The target is a bacterial RNA pyrophosphohydrolase, an enzyme that trims phosphates from the 5′ end of RNA. Its site is made largely of loops, with parts of several strands and helices, and mixes charged side chains with hydrophobic patches.

Target sequence: MSIDLKEKKYRKCVGIMILNQEKKILVGKRIDHPSGFWQMPQGGIDNNEEPEEAVWREMKEEIGTNKAKLIKVSEQWISYDIPQKTLNTLPWGKKYIGQTQKWFAFKFTGDNKDIDVGTKNPEFSEWKWAEMSTMVDNIVPFKRDVYSKILKEFKDIF

The starting design is a 65-residue minibinder with three helices and a C-terminal tail: DEEEEEEDIRRYLIKIAGRARAMLIEAIRRGDDPNYISNLQRILNKFESALANGEVMRYKNTFSI

The predicted pose of the binder on its target:
């Protein structure tokens, strides 16, 4: 990854894969996209915040609970470019050309009733447990490669 | 700088609140599940409250693509 050698144009984020007892993956339907894409929770890392801190904050902010046990962290940051047309619609889209993400896999240890996407800062309109086989088809097209890589890297936890 | 970032986030939040409002209107028209409709109302209220109270900076890391 060569993004470290000069001023970085990738927004740093964490990604969150949460598995239930049936090895299904928690996904939310984005409020900010009309097409009904289903996405694993993710969010930006604050200044002076480590990825390991950010991931617990983002989990609570996006799905209302942190009842989960960490089982794996991606070895590398996984990056993707965002189409310029999409960047033009984002509040941070003038600063960056894409995102770079550190991914964290968790086992859910709560009950479904603990999950609440209507948090203080809502990102999702609804949520569900999704089959692993549907993940790549249901994500926005420019993230399909990233989702394929994540599923491959975390294959051993299924 | 911070003022520019806050204005960018505010504009985006206005857009997202409008989208949530459209989703709510359509859900009511379709006669969707009442719990879903109630959740959309709750979500829209949170966006509108943040805009009304000038508390938009808490969303700076919320919307990732």
């Amino acid at each position: 990854m060569s993004i470290d050698l000069k001023e970085k144009k990738y927004r740093k984020c964490v990604g969150i894969m949460i598995l239930n007892q049936e090895k299904k993956i928690l996904v939310g339907k984005r409020i900010d996209h009309p097409s009904g894409f289903w996405q694993m929770p993710q969010g930006g890392i604050d200044n002076n915040e480590e990825p390991e801190e950010a991931v617990w904050r983002e989990m609570k902010e996006e799905i209302g609970t942190n009842k989960a046990k960490l089982i794996k962290v991606s070895e590398q940051w996984i990056s993707y470019d965002i189409p310029q047309k999409t960047l033009n619609t984002l509040p941070w889209g003038k600063k960056y050309i894409g995102q770079t993400q550190k991914w964290f896999a968790f086992k859910f240890t709560g009950d479904n009733k603990d999950i609440d996407v209507g948090t203080k800062n809502p990102e999702f309109s609804e949520w569900k447990w999704a089959e692993m086989s549907t993940m790549v088809d249901n994500i926005v097209p420019f993230k399909r490669d990233v989702y394929s890589k994540i599923l491959k890297e975390f294959k051993d936890i299924f | 700088d911070e003022e520019e970032e806050e204005e960018d986030i505010r504009r985006y939040l206005i857009k997202i609140a409008g989208r949530a409002r459209a989703m709510l209107i359509e859900a009511i028209r379709r006669g969707d599940d009442p719990n879903y409709i109630s959740n959309l109302q709750r979500i829209l209220n949170k966006f509108e409250s943040a805009l009304a109270n000038g508390e938009v900076m808490r969303y700076k890391n919320t919307f990732s693509i």

All structures here are computed, and each change in binding reflects how a structure prediction model rates that variant's interface, with nothing measured. Every round makes substitutions in the reference, the best binder so far, and they carry forward only if they improve on it.

What happens with serine in place of Tyr12 and lysine in place of Arg58? Predicted affinity falls sharply. In the reference, Tyr12 on the first helix hydrogen-bonds to target Asp32 and rests against Thr89, Leu90 and Pro91, while Arg58 on the third helix bonds to target Asn121. Serine may be too short to span those loops, but the variant cannot be placed reliably, and either substitution could be responsible.

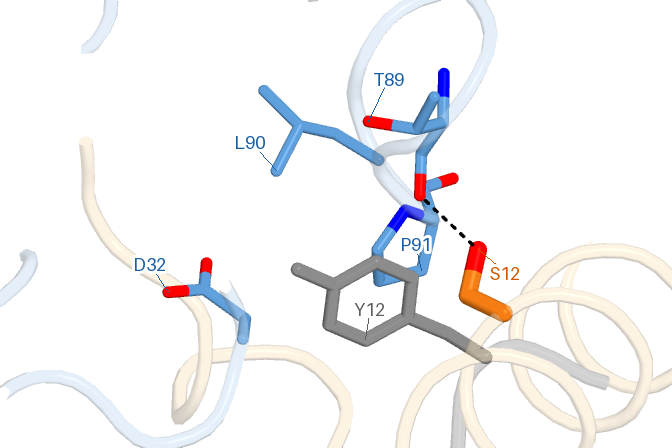
Serine (orange) in place of Tyr12 (gray), with target Asp32, Thr89, Leu90 and Pro91 (blue). Each close-up shows one of several predicted models, with close polar atoms joined by dashes; the description keeps to bonds found in a majority of the models.

Does lysine in place of the binder's Arg11 matter? It is predicted to be neutral. Neither side chain makes lasting contact with the target from this first-helix position, and the charge is preserved.

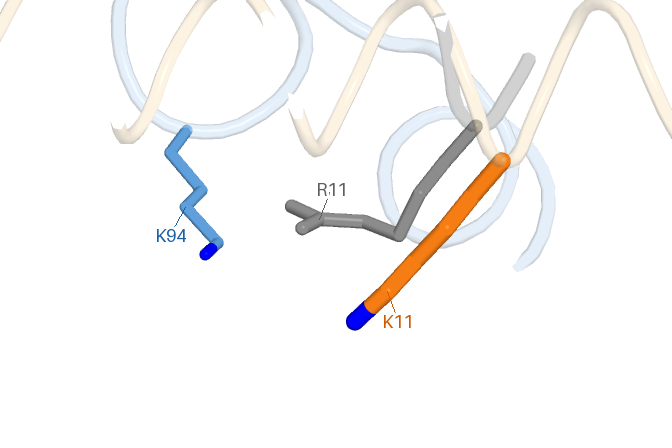
Lysine in place of binder Arg11, with target Lys94.

How about lysine in place of Arg19, with serine in place of Ile65? Predicted affinity holds steady. On the first helix, lysine keeps the hydrogen bond to target Asp32's backbone but loses Pro34. At the tail's tip, serine gives up target Phe142, and its backbone trades bonds to Gln42 and Gln99 for one to Lys143, while still holding Tyr80.

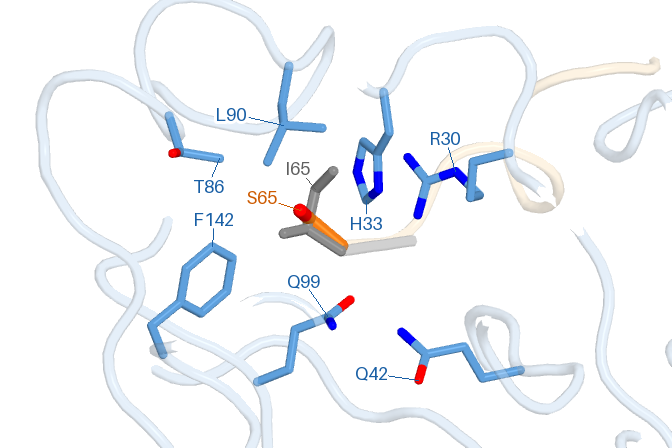
Serine in place of Ile65, with target Gln42, Leu90, Gln99 and Phe142.

What if the tail carries aspartate in place of Asn61 and leucine in place of Phe63? The pair is predicted to be neutral. Asn61's hydrogen bonds to target Gly44 and Asp46 disappear, and aspartate brings a like charge near Asp46. The backbone at binder position 63 switches from target Trp92 to Glu123. New packing of binder Ile65 against target Ile82 and Trp92 may offset the losses.

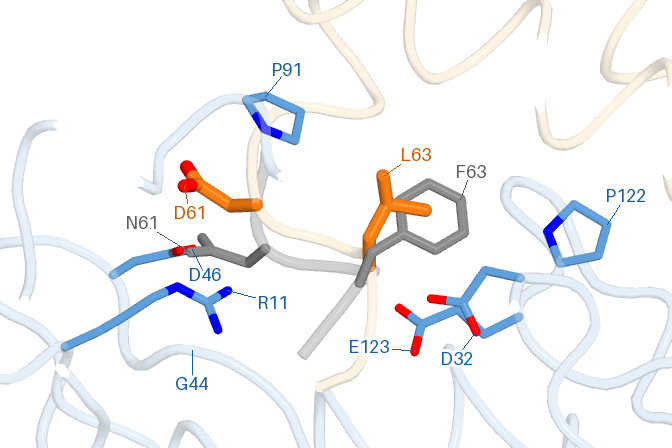
Aspartate in place of Asn61 and leucine in place of Phe63, with target Arg11, Gly44, Asp46 and Glu123.

What does histidine in place of Thr62 do? It leaves predicted affinity about level. Like threonine, it touches target Asn121 from the tail, and it also reaches Glu61 and hydrogen-bonds to Glu123. Binder Arg58, however, loses its backbone bond to target Asn121, so the gains may amount to a trade.

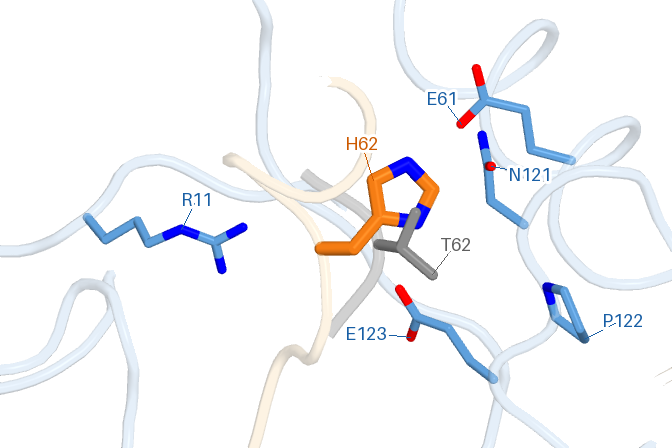
Histidine in place of Thr62, with target Glu61, Asn121 and Glu123.

How does the design fare with leucine in place of Ile43 and histidine in place of Ser64? It is a poorer predicted binder. Ile43, on the second helix, ordinarily lies against target Ile31 and Pro122, while the tail's Ser64 bonds to target Arg11 and touches Gln42. A ring might crowd the tail, or leucine's branching might fit less well, but no dependable model of the complex emerges to distinguish them.

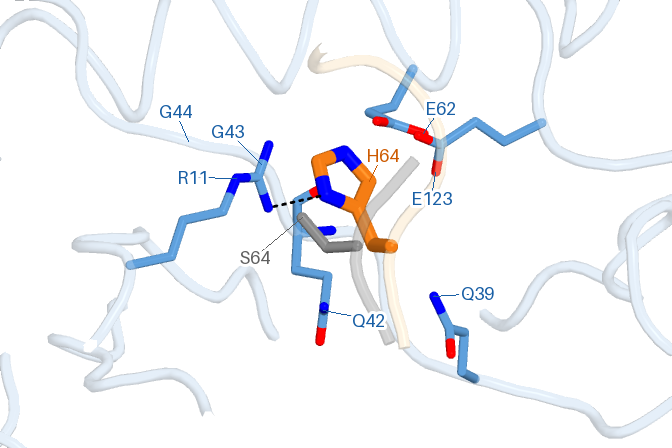
Histidine in place of Ser64, with target Arg11, Gln42 and Glu123.

What follows from arginine in place of Tyr12 and threonine in place of Arg58? Predicted affinity is essentially unchanged. The new arginine forms a salt bridge with target Asp32 and still reaches Thr89 and Pro91, while threonine retains a hydrogen bond to target Asn121. Set beside the first round, this suggests that a long, hydrogen-bonding side chain can stand in for the tyrosine.

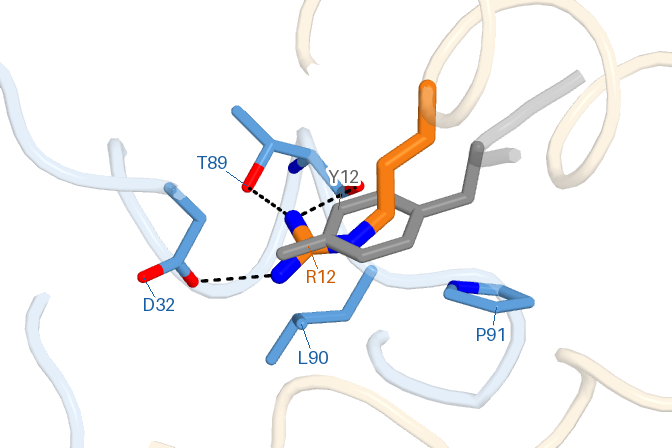
Arginine in place of Tyr12, with target Asp32, Thr89 and Pro91.

What about methionine in place of both Arg11 and Ile43 of the binder? The result is a comparable predicted binder. Position 11 still has no regular partner. Met43 keeps isoleucine's contacts with target Ile31 and Pro122 and extends to Glu123, Phe124 and Ser125. A flexible hydrophobic chain appears to fit, although its wider reach brings no evident advantage.

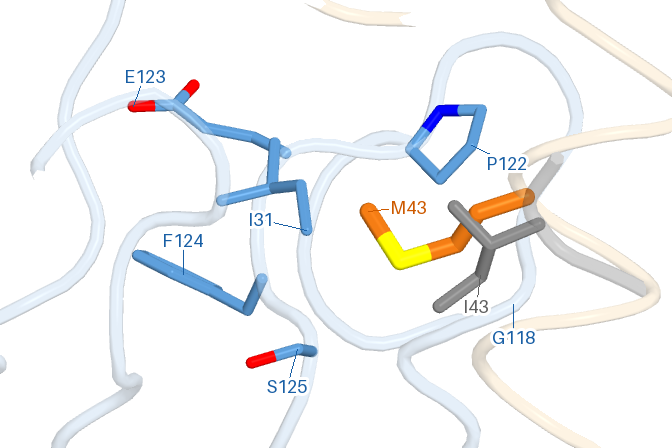
Methionine in place of Ile43, with target Ile31, Pro122 and Phe124.

What does leucine in place of Phe63 do by itself? The substitution is predicted to be neutral. Side-chain packing shifts from target Glu123 to Pro91, and the backbone bond moves from Trp92 to Glu123. Binder Tyr12 also loses target Thr89 and Leu90. The tail seems able to rearrange without an aromatic ring here.

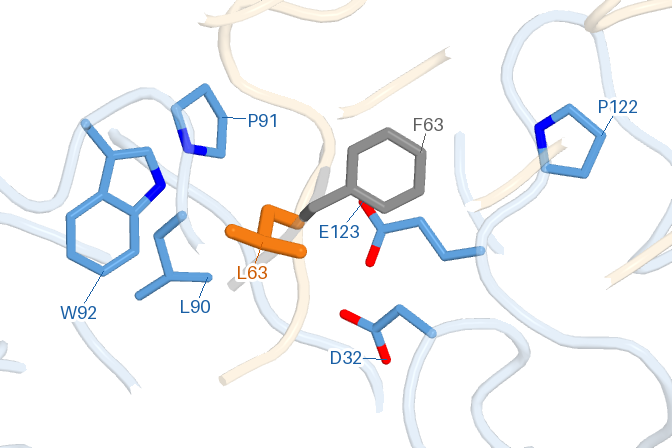
Leucine in place of Phe63, with target Pro91, Trp92 and Glu123.

And asparagine in place of Ser64? Predicted affinity stays about the same. The amide preserves serine's hydrogen bond to target Arg11 and adds others to Glu123 and the Gln42 backbone. Polar groups must shed water to form such bonds, which may cancel the benefit.

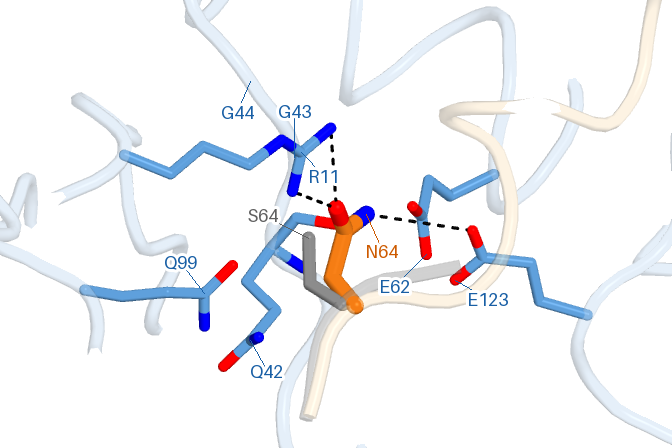
Asparagine in place of Ser64, with target Arg11, Gln42 and Glu123.

What if the first helix has glutamate in place of Arg11 and aspartate in place of Ile16? This is predicted to be strongly deleterious. Binder Arg11 has no stable contact to lose, whereas Ile16 sits against target Asp32. Aspartate there would remove packing and put two acids together. That is a plausible cause, but the substitutions come as a pair and the variant's bound position is uncertain.

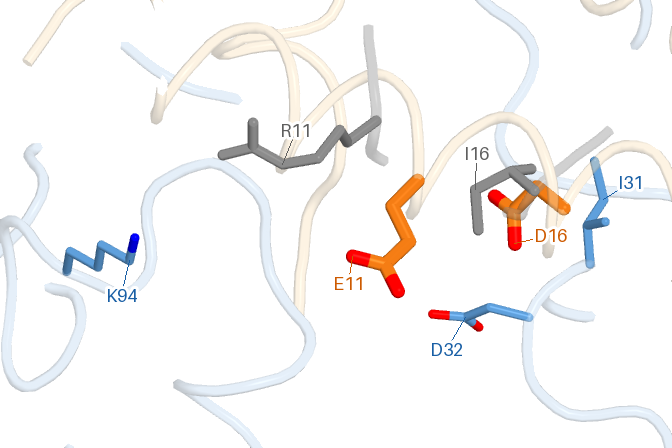
Aspartate in place of Ile16 and glutamate in place of binder Arg11, with target Ile31, Asp32 and Lys94.

How do histidine in place of Asn61 and phenylalanine in place of Ile65 perform? Together they are predicted to be neutral. Histidine keeps a hydrogen bond to target Asp46 but drops those to Arg11 and Gly44. Phenylalanine retains the tip's backbone bonds and its packing against target Leu90 and Phe142, adding Arg30, His33 and Thr86. There seems to be room for a larger terminal residue.

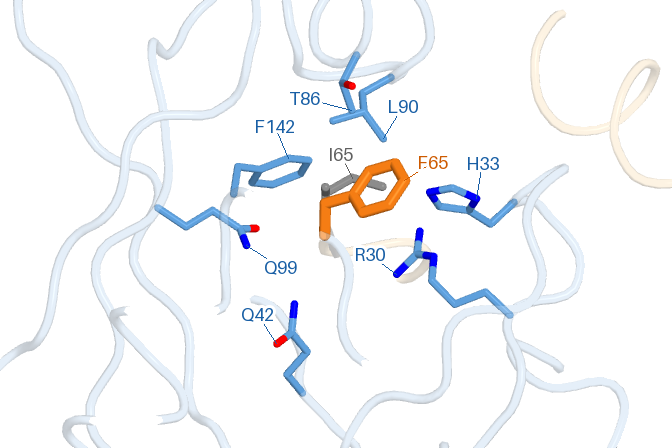
Phenylalanine in place of Ile65, with target Arg30, His33, Leu90 and Phe142.

Does histidine in place of the binder's Arg11 change anything? Predicted affinity hardly moves. Like arginine, histidine finds no consistent partner on the target, so a full positive charge appears unnecessary here.

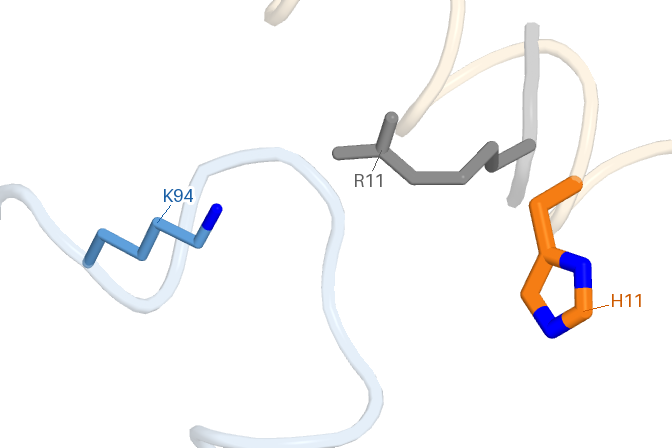
Histidine in place of binder Arg11, with target Lys94.

What comes of glutamate in place of Asp8? It is predicted to be neutral. The longer acid on the first helix still touches target Pro91 and gains a salt bridge to Lys94. Elsewhere, binder Arg58 loses its backbone bond to target Asn121, possibly balancing the gain.

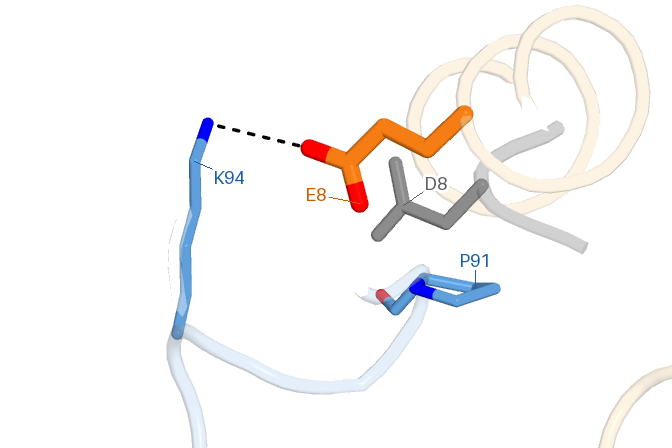
Glutamate in place of Asp8, with target Pro91 and Lys94.

What about tyrosine in place of Phe47? Predicted affinity rises, and this variant becomes the reference. The second-helix ring stays against target Ile31 and Pro122, and its added hydroxyl can now hydrogen-bond to the Pro122 backbone. The benefit probably comes from adding a bond to a side chain that packing already holds in position.

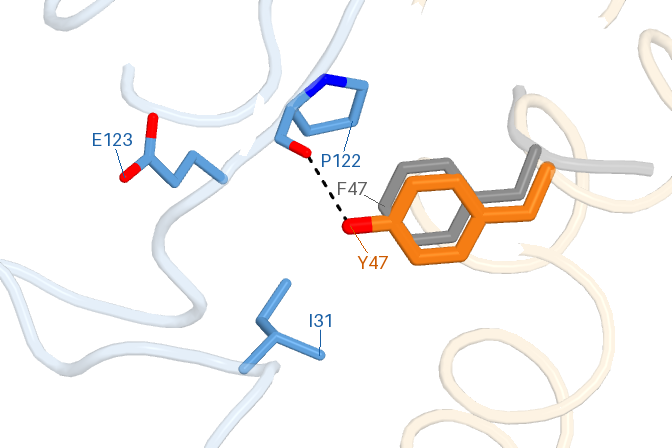
Tyrosine in place of Phe47, with target Ile31, Pro122 and Glu123.

How does this reference respond to threonine in place of Asn39 and phenylalanine in place of Tyr59? It becomes a better predicted binder, and both substitutions are kept. On the second helix, threonine forfeits asparagine's bond to the target Ser125 backbone and only grazes that region. On the third, phenylalanine rests against target Asn121 and Pro122 as tyrosine did. Binder Arg58 gains a bond to the target Lys120 backbone, but the contacts do not clearly explain the improvement.

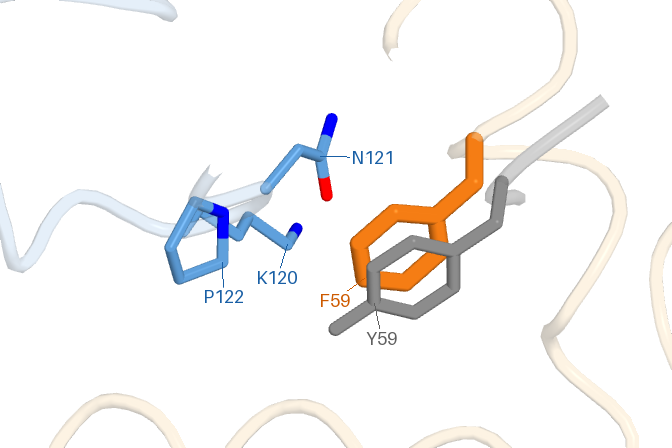
Phenylalanine in place of Tyr59, with target Lys120, Asn121 and Pro122.

What happens with isoleucine in place of both Arg19 and Leu51? The pair is predicted to be beneficial and joins the reference. Arginine lay against target Asp32 and Pro34, whereas binder Ile19 meets the hydrophobic target Ile31. Position 51, on the second helix, has no persistent target contact either way. Binder Ser64 also gains backbone bonds to target Arg30 and Gln39. Better hydrophobic matching may contribute, though neither substitution is tested alone.

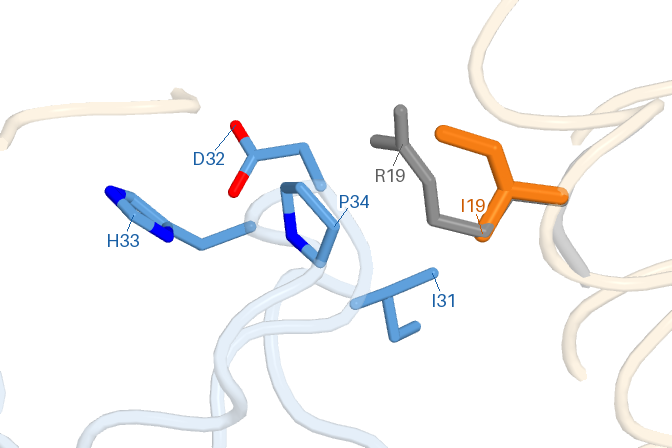
Isoleucine in place of Arg19, with target Ile31, Asp32 and Pro34.

And glutamate in place of Lys15, with histidine in place of Arg58? Predicted affinity falls, so the reference stands. The first helix loses only a glancing contact with target Thr89. Histidine keeps the backbone bond to target Asn121 but lacks arginine's side-chain bonds and packing at Lys120 and Asn121, and binder Lys46 releases target Gly118 and Thr119. A looser hold on this loop may matter, but threonine was tolerated at position 58 earlier, and the charge reversal at position 15 could also contribute.

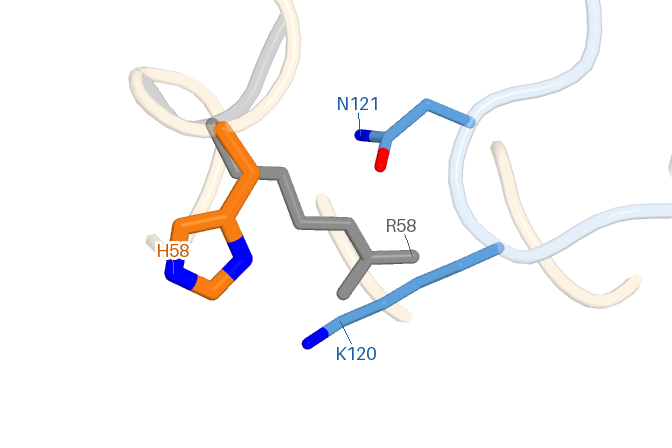
Histidine in place of Arg58, with target Lys120 and Asn121.

What does glutamine in place of Lys46 do? Predicted affinity rises, and the substitution is kept. This second-helix residue loses its hydrogen bonds to the backbone of target Gly118 and Thr119 but remains against Lys120 and Pro122. Removing a positive charge beside target Lys120 may be worth more than those bonds.

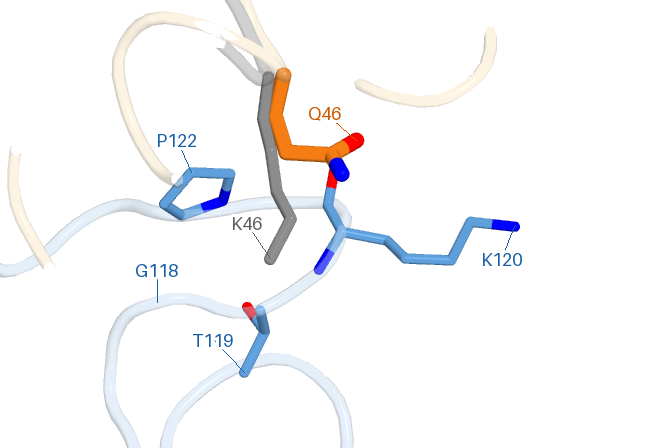
Glutamine in place of Lys46, with target Gly118, Thr119, Lys120 and Pro122.

The best design overall, a far better predicted binder than the start, carries Ile19, Thr39, Gln46, Tyr47, Ile51 and Phe59: DEEEEEEDIRRYLIKIAGIARAMLIEAIRRGDDPNYISTLQRILNQYESAIANGEVMRFKNTFSI

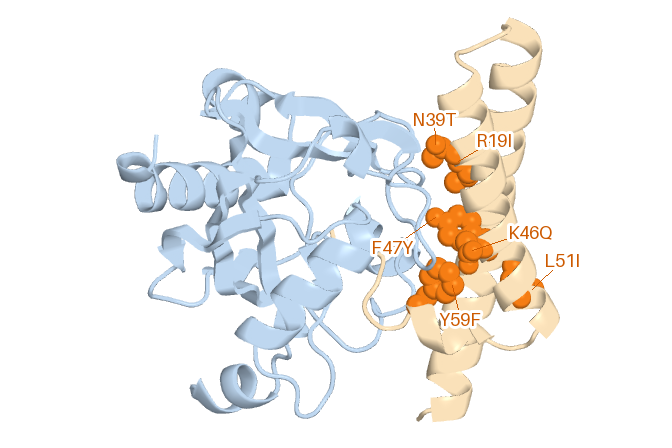
The final complex, with the target pale blue, the binder pale orange and side chains that differ from the start as orange spheres.

The predictions favor a binder that surrounds target Ile31 and Pro122 with hydrophobic side chains, from its positions 16, 19, 43, 47 and 59. The clearest preferences, each tested alone, are tyrosine at 47, which both packs and bonds to the target backbone, and uncharged glutamine at 46, beside target Lys120. Binder position 12 appears to suit a long hydrogen-bond donor reaching target Asp32, and position 58 a side chain that can bond to the target's Lys120–Asn121 loop. The tail attaches largely through its backbone and accepts varied side chains, with no predicted reward for extra contacts.

What to avoid is less certain, because every predicted loss comes from a pair: serine at binder position 12 with lysine at 58, acids at 11 and 16, leucine at 43 with histidine at 64, and glutamate at 15 with histidine at 58.